Biochemist: Which surface does this nanobody cover on its target, a coiled coil domain-containing protein from Marinobacter?

The target sequence is: MSLKESLQHKLETQTDHWSKQVESLRAQAEEKMAKAKDEQSEAEVQREFSEKIQAVEAQIDTAKDKLNEVKDSSADQLDSLKQRIDDWLPGKN

The starting nanobody is: QVQLVESGGGLVQVGGSLRLSCVVSGSIFRFYSVGWYRQAPGKRREMVADISPDGSTNYAGSVKGRFTISRDNAKKTSYLQMNNVKPEDTGVYYCRLGSALAYWGQGTQVTVSS

Co-folded model of the target and the binder:
């Protein structure tokens, strides 16, 4: 697997993980909304999950932008781009 | 499954008014921003207005003061009220739910005639 293909795979894998996280957040939001007792509780659930979902979607948008950057990169640029992607990705503690 | 259906498009005279609707199937509607976009022939799709889950709105400068976006969480519907329409408002209007994992409708045609 080339460096370019490796970076694309890494970004696609992370995007898939974040997409599943959004699906999980949607399911949790629906469950909590169904248990909400009043308008204040409904508003709190809406605020909490809207913020969480938007945050994960923002990361997905960034990953898609980086994926396009990798696809457009020349070989000279890939080492620098790899460093930036690795610094940005979660899971390195 | 989430589906978006736009309606309310058609022919409208310059200076007239039209209201577009976007009905969303799915309980997640209230957690997402809704955006209205338009595309004239030969042009890129452009943002017209959006409304966040908390009701905050943004408008393109070209429509500010003439268009009003709103949402009704109980009906899972967003509205775009178009007033004082201009020929430049002609195009296919699309609603968008979300952002990176956006759902899109198929669009509704608005044609402004003189």
């Amino acid at each position: 697997m080339s460096l370019k293909e490796s970076l694309q795979h890494k970004l696609e894998t992370q995007t898939d993980h974040w997409s599943k996280q959004v699906e999980s957040l949607r399911a949790q939001a629906e469950e909590k909304m169904a248990k909400a007792k009043d308008e204040q509780s409904e508003a709190e659930v809406q605020r909490e999950f809207s913020e969480k979902i938007q945050a994960v979607e923002a990361q997905i948008d960034t990953a898609k932008d980086k994926l396009n950057e990798v696809k457009d990169s020349s070989a000279d640029q890939l080492d620098s781009l790899k460093q930036r992607i690795d610094d940005w990705l979660p899971g390195k503690n | 499954q989430v589906q978006l259906v736009e309606s309310g498009g058609g022919l409208v005279q310059v200076g007239g008014s039209l209201r577009l609707s976007c009905v969303v199937s799915g309980s997640i509607f209230r957690f997402y921003s809704v955006g209205w976009y338009r595309q004239a022939p030969g042009k890129r799709r452009e943002m017209v207005a959006d409304i966040s889950p908390d009701g905050s709105t943004n408008y393109a400068g070209s429509v500010k003061g003439r268009f009003t976006i709103s949402r009704d969480n109980a009906k899972k519907t967003s509205y775009l009220q178009m007033n004082n329409v201009k020929p430049e408002d002609t195009g296919v209007y699309y609603c968008r739910l979300g952002s990176a994992l956006a759902y899109w409708g198929q669009g509704t045609q608005v044609t402004v005639s003189s």

Structural biologist: It covers a helical face where the target's hydrophobic V22, A29, M33, V45, F49, I53 and I60 lie among polar residues such as R26, E30, Q46 and E57. Every structure and outcome here is computed rather than measured. Numbering is sequential along each chain, with no antibody scheme.

In the binder's CDR1 loop, F31 nestles against the target's A29, M33, V45, Q46 and F49. From CDR3, L101 meets the target's S19, V22 and I60. The binder's I28, Y32 and Y103 gather around the target's R26.

Biochemist: What do R30V in CDR1 and P53T in CDR2 do in the first round?

Structural biologist: The modelled interface improves greatly, and this becomes the best design so far. R30 lay against the target's M33 and hydrogen-bonded to Q46; valine rests on Q46 and makes a backbone hydrogen bond with it. T53 only grazes the target's Q46 and S50, which proline engaged. Elsewhere, the binder's Y32 gains a hydrogen bond to the target's E57, and L101's backbone bond moves from E57 to R26. This round alone cannot divide the credit.

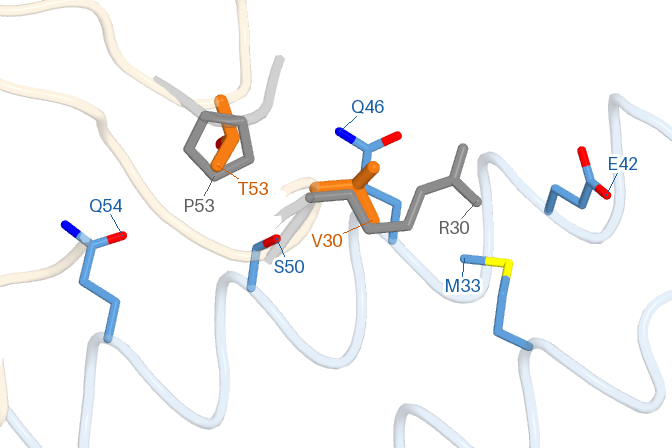
R30V and P53T near the target's M33, Q46 and S50, with old side chains gray, new ones orange and target residues blue. Throughout, dashed lines are the polar contacts of just the one model drawn; the description keeps to bonds found in a majority of the models.

Biochemist: What if V30R restores the arginine while T53 stays?

Structural biologist: That is a large predicted loss. Arginine touches the target's M33 and Q46 and forms a salt bridge with E42, but the binder's Y32 loses its bond to E57. So valine matters in this background, although its own sparser contacts don't explain why.

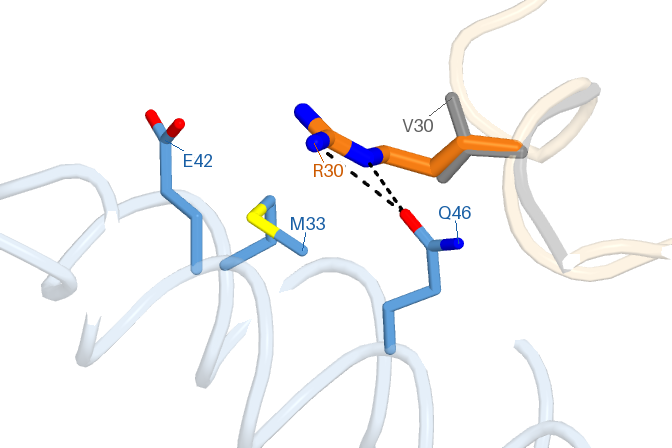
V30R beside the target's M33, E42 and Q46.

Biochemist: How about S27D with F31W, both in CDR1?

Structural biologist: The variant is a far poorer predicted binder. S27 only brushed the target's E30, while F31 occupied the patch around M33 and F49. No reliable pose emerges, so I can only guess that aspartate repels E30 or tryptophan is too bulky.

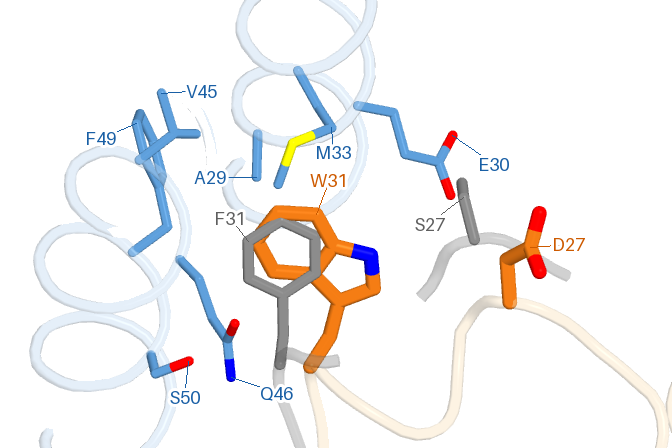
S27D and F31W with the target's E30, M33 and F49.

Biochemist: And V30I together with S99Y in CDR3?

Structural biologist: This is expected to be a much weaker binder. Isoleucine still rests on the target's Q46, but without the backbone hydrogen bond. Tyrosine gives up serine's bond to the target's E57, instead meeting S19, V22 and I60 and making a backbone bond with E23. Either lost bond might matter.

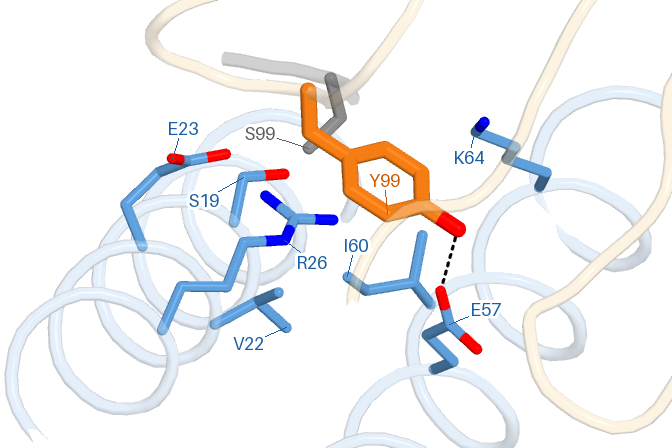
S99Y with the target's S19, V22, E23, E57 and I60, the old binder laid onto the new pose.

Biochemist: What comes of V30Q and F31L?

Structural biologist: The modelled interface deteriorates sharply. Glutamine hardly reaches the target. Leucine keeps the target's A29, M33 and Q46 and adds E30, but loses V45, F49 and the backbone bond with S50. The binder's Y32 also loses its bond to E57. Leucine may cover the patch less well than a flat ring, though both mutations could contribute.

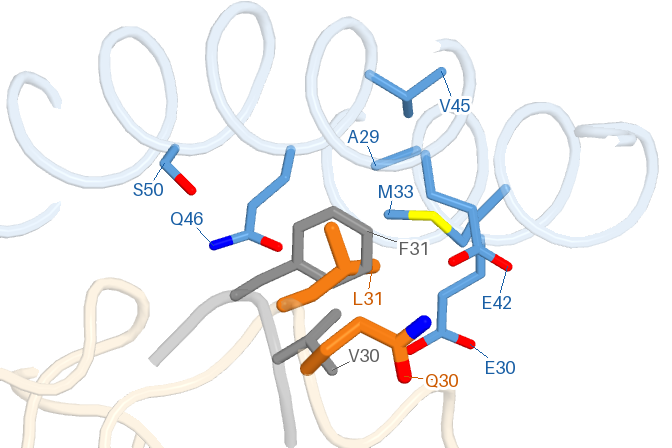
V30Q and F31L among the target's A29, M33, V45 and Q46.

Biochemist: Suppose F31L is paired with I28E instead?

Structural biologist: The pair is predicted to be very harmful. I28 lay against the target's R26, and glutamate could in principle pair with that arginine. However, the variant cannot be placed with confidence, so nothing supports such a salt bridge.

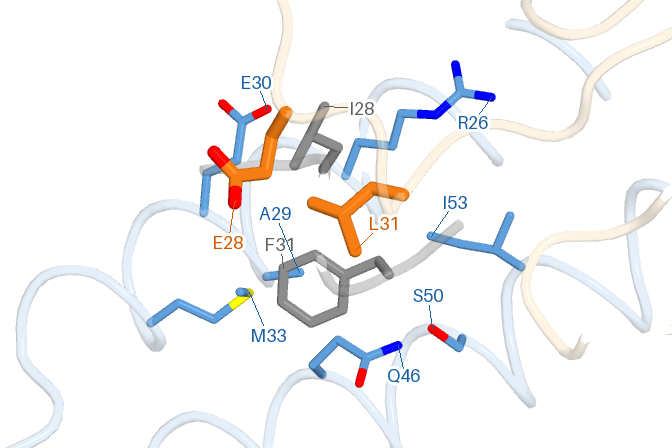
I28E and F31L near the target's R26, E30 and M33.

Biochemist: What does I28K do alone?

Structural biologist: It brings a large predicted loss, with no dependable pose. Lysine puts a positive charge where a hydrophobic side chain touched the target's positive R26, so repulsion and lost packing are plausible causes.

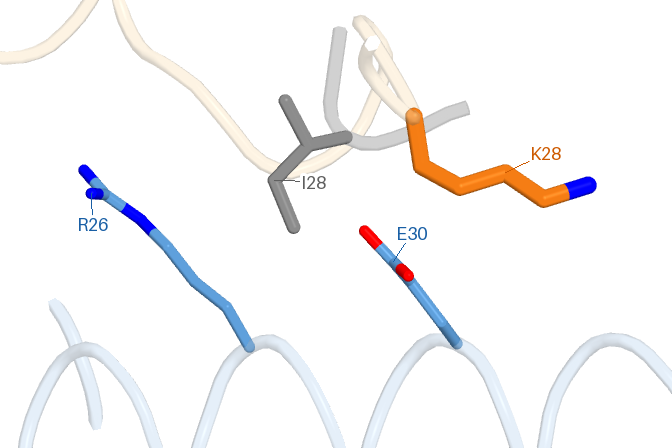
I28K beside the target's R26 and E30.

Biochemist: And F31I alone?

Structural biologist: It gives a poorer predicted binder. Isoleucine touches the target's Q46 and S50 but lets go of A29, M33, V45 and F49. The target's E57 regains a backbone bond with the binder's L101 and loses its bond to Y32. I infer that a short, branched side chain cannot span the hydrophobic patch.

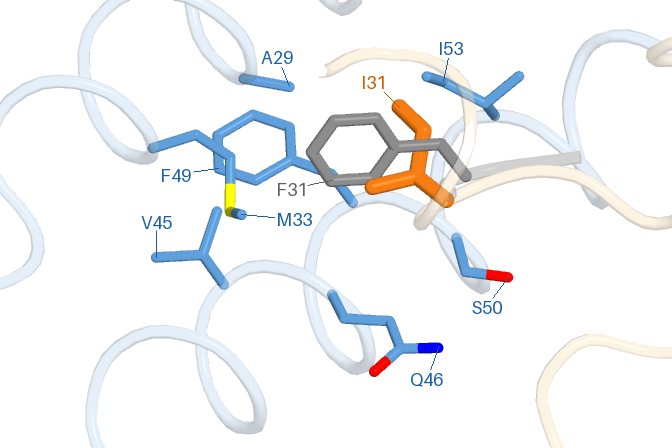
F31I with the target's A29, M33, Q46, F49 and S50.

Biochemist: How does the round with I28P and A100Y turn out?

Structural biologist: A much weaker binder is expected. A100, in CDR3, sat against the target's E57 and I60, with a backbone bond to K64. Tyrosine may crowd that spot, and proline may distort CDR1 near the target's R26, but the pose is too uncertain to tell.

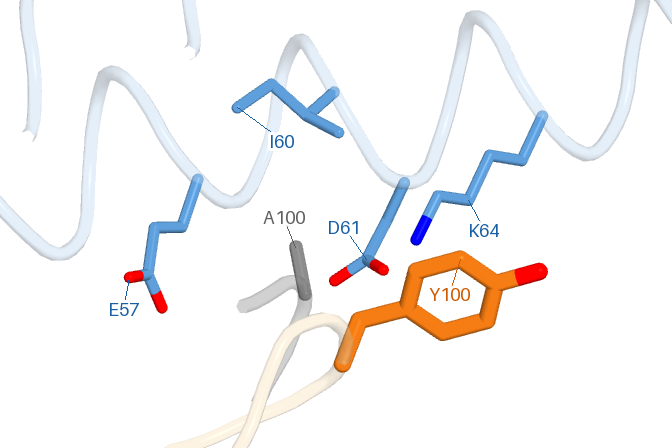
A100Y near the target's E57, I60 and K64, the variant laid onto the earlier design's pose.

Biochemist: What about A100M by itself?

Structural biologist: It too is predicted to be very harmful. No trustworthy arrangement replaces alanine's contacts. Since methionine is flexible and hydrophobic, this suggests that there is little room against the target's helix.

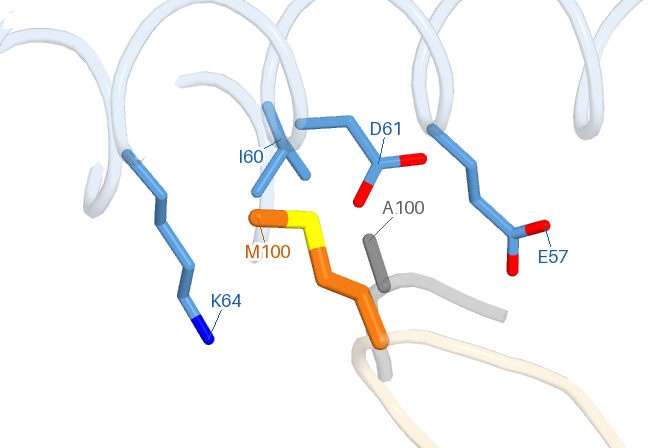
A100M beside the target's E57, I60, D61 and K64.

Biochemist: What happens with Y32E in CDR1 and L101Y in CDR3?

Structural biologist: Predicted binding is essentially unchanged, and neither is carried forward. Y32 hydrogen-bonded to the target's R26 and E57 and leaned on I53. Glutamate forms a salt bridge with R26 but sits near the like charge of E57. At binder position 101, tyrosine keeps the target's S19 and V22, loses I60 and hydrogen-bonds to E23. The binder's T53 also gains a bond to Q54, while F31 loses its backbone bond with S50. These gains and losses may cancel.

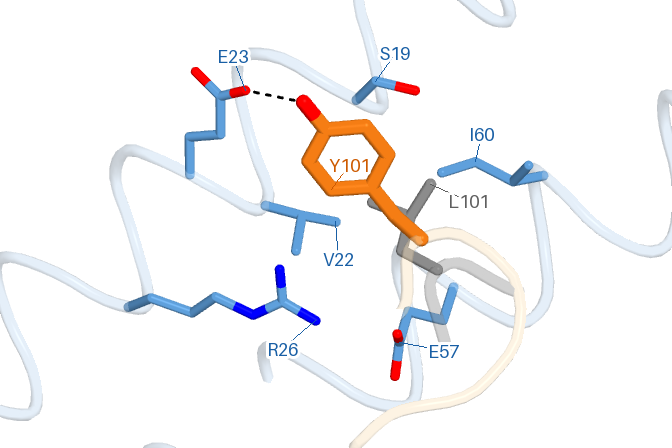
L101Y with the target's S19, V22, E23 and I60.

Biochemist: And L101Y with its CDR3 neighbor Y103D?

Structural biologist: That makes a far poorer predicted binder, without a credible pose. Y103 both lay against the target's R26 and hydrogen-bonded to it, and aspartate lacks the ring and the reach. L101Y was tolerated alongside Y32E, which casts suspicion on Y103D without isolating it.

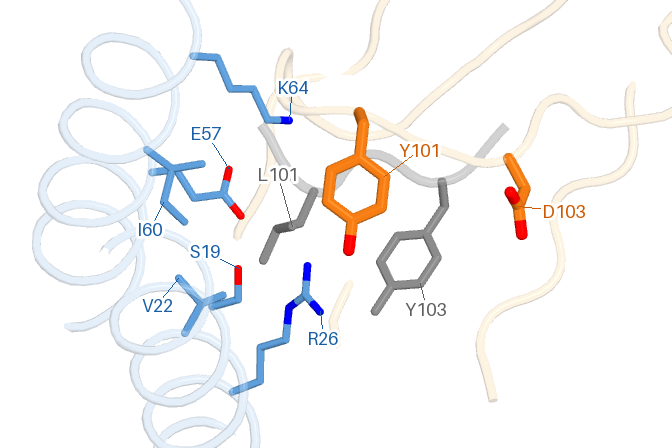
L101Y and Y103D near the target's V22, R26 and I60, the variant laid onto the earlier design's pose.

Biochemist: How does L101F fare alone?

Structural biologist: The predicted loss is large. Leucine fitted against the target's S19, V22 and I60, whereas the new contacts are uncertain. A rigid ring may fit poorly there, and phenylalanine lacks the hydroxyl that might have helped tyrosine in the Y32E variant.

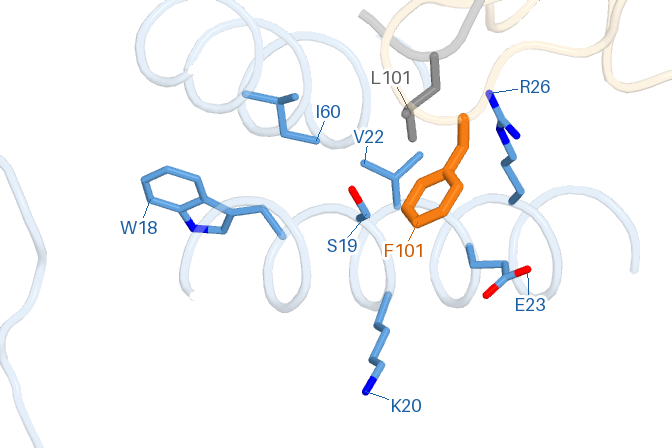
L101F among the target's S19, V22, E23 and I60.

Biochemist: Back in CDR2, what does T53R do?

Structural biologist: The modelled interface deteriorates. Threonine scarcely met the target, while arginine lies against its S50 and hydrogen-bonds to it. The binder's S27 also gains contact with the target's M33, and I28 a backbone bond with E30. These added contacts don't account for the result.

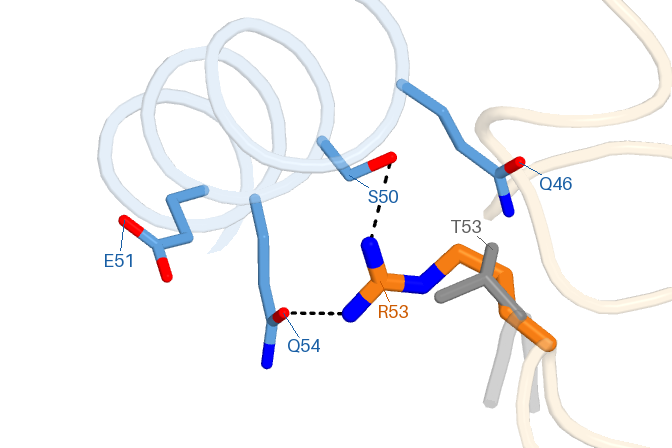
T53R beside the target's Q46, S50, E51 and Q54.

Biochemist: What about I28L combined with F31W?

Structural biologist: It is expected to be a much weaker binder. The old side chains covered the target's R26 and the patch around M33, and the new ones cannot be located reliably. Both variants with F31W behave this way, hinting that tryptophan is too large.

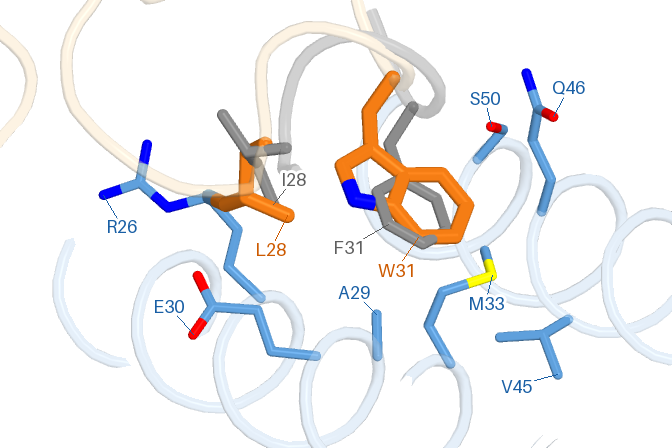
I28L and F31W with the target's R26, E30, M33 and Q46.

Biochemist: And I28L with F31 left in place?

Structural biologist: That is a better predicted binder, and it becomes the best design so far. Leucine keeps the contact with the target's R26 and also reaches E30, a helical turn away. Branching farther from the backbone probably suits this surface. It also points to F31W as the trouble in the previous round.

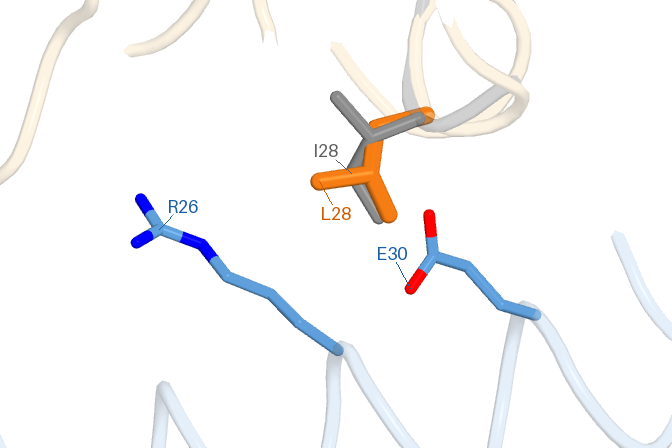
I28L beside the target's R26 and E30.

Biochemist: From that design, what do L28I and L101D do?

Structural biologist: Together they are predicted to be very harmful, and no convincing pose remains. L28I undoes the previous gain, while L101D puts a charge where leucine met the target's V22 and I60. Isoleucine allowed a defined pose before, so aspartate, which is costly to strip of water, is the likelier main cause.

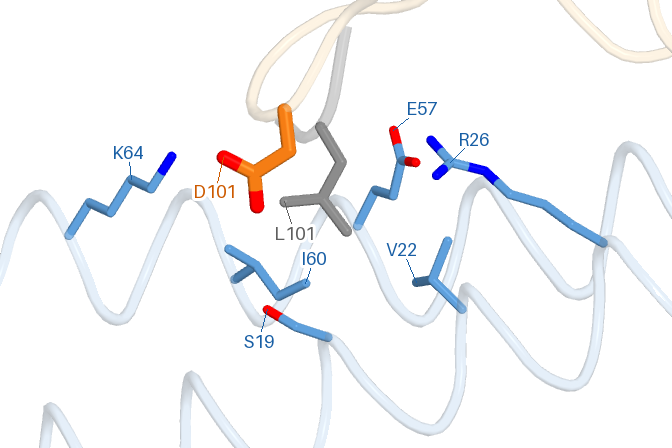
L101D near the target's S19, V22 and I60, the variant laid onto the earlier design's pose.

Biochemist: What is the outcome of A100P?

Structural biologist: It is a large predicted loss. Alanine touched the target's E57 and I60 and made backbone hydrogen bonds with E57 and K64. Proline has no amide hydrogen and restricts the loop, which could disrupt that arrangement, though the new pose is unresolved.

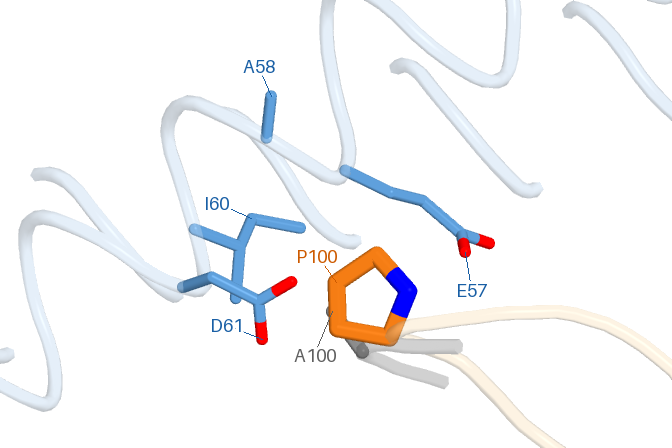
A100P near the target's E57, I60 and D61, the variant laid onto the earlier design's pose.

Biochemist: Which design is best overall?

Structural biologist: The one carrying I28L, R30V and P53T. It is a far better predicted binder than the start, with moderate confidence in its modelled interface.

Its sequence is: QVQLVESGGGLVQVGGSLRLSCVVSGSLFVFYSVGWYRQAPGKRREMVADISTDGSTNYAGSVKGRFTISRDNAKKTSYLQMNNVKPEDTGVYYCRLGSALAYWGQGTQVTVSS

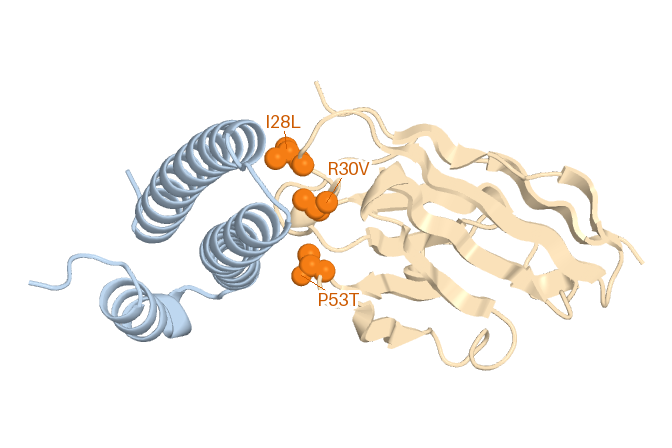
The final complex, with the target pale blue, the binder pale orange and the side chains of I28L, R30V and P53T as orange spheres.

Biochemist: So what does this target want from a binder?

Structural biologist: The predictions favor two hydrophobic anchors: the binder's F31 on the target's A29, M33, V45 and F49, and its L101 on V22 and I60. Between them, the binder's L28, Y32 and Y103 surround the target's R26, while Y32, S99 and A100 hydrogen-bond to the target's E57. In the binder, they prefer leucine to isoleucine at 28, valine to arginine at 30, threonine to arginine at 53, and a small alanine at 100.

They disfavor replacing the binder's F31, lysine at 28, bulk or proline at 100, and phenylalanine at 101. Acidic residues at 27, 28, 101 and 103 also look risky, though each appears only alongside another mutation. Y32E with L101Y is a tolerated alternative. Extra contacts alone are a poor guide, since arginine at 30 or 53 adds them and still lowers predicted binding.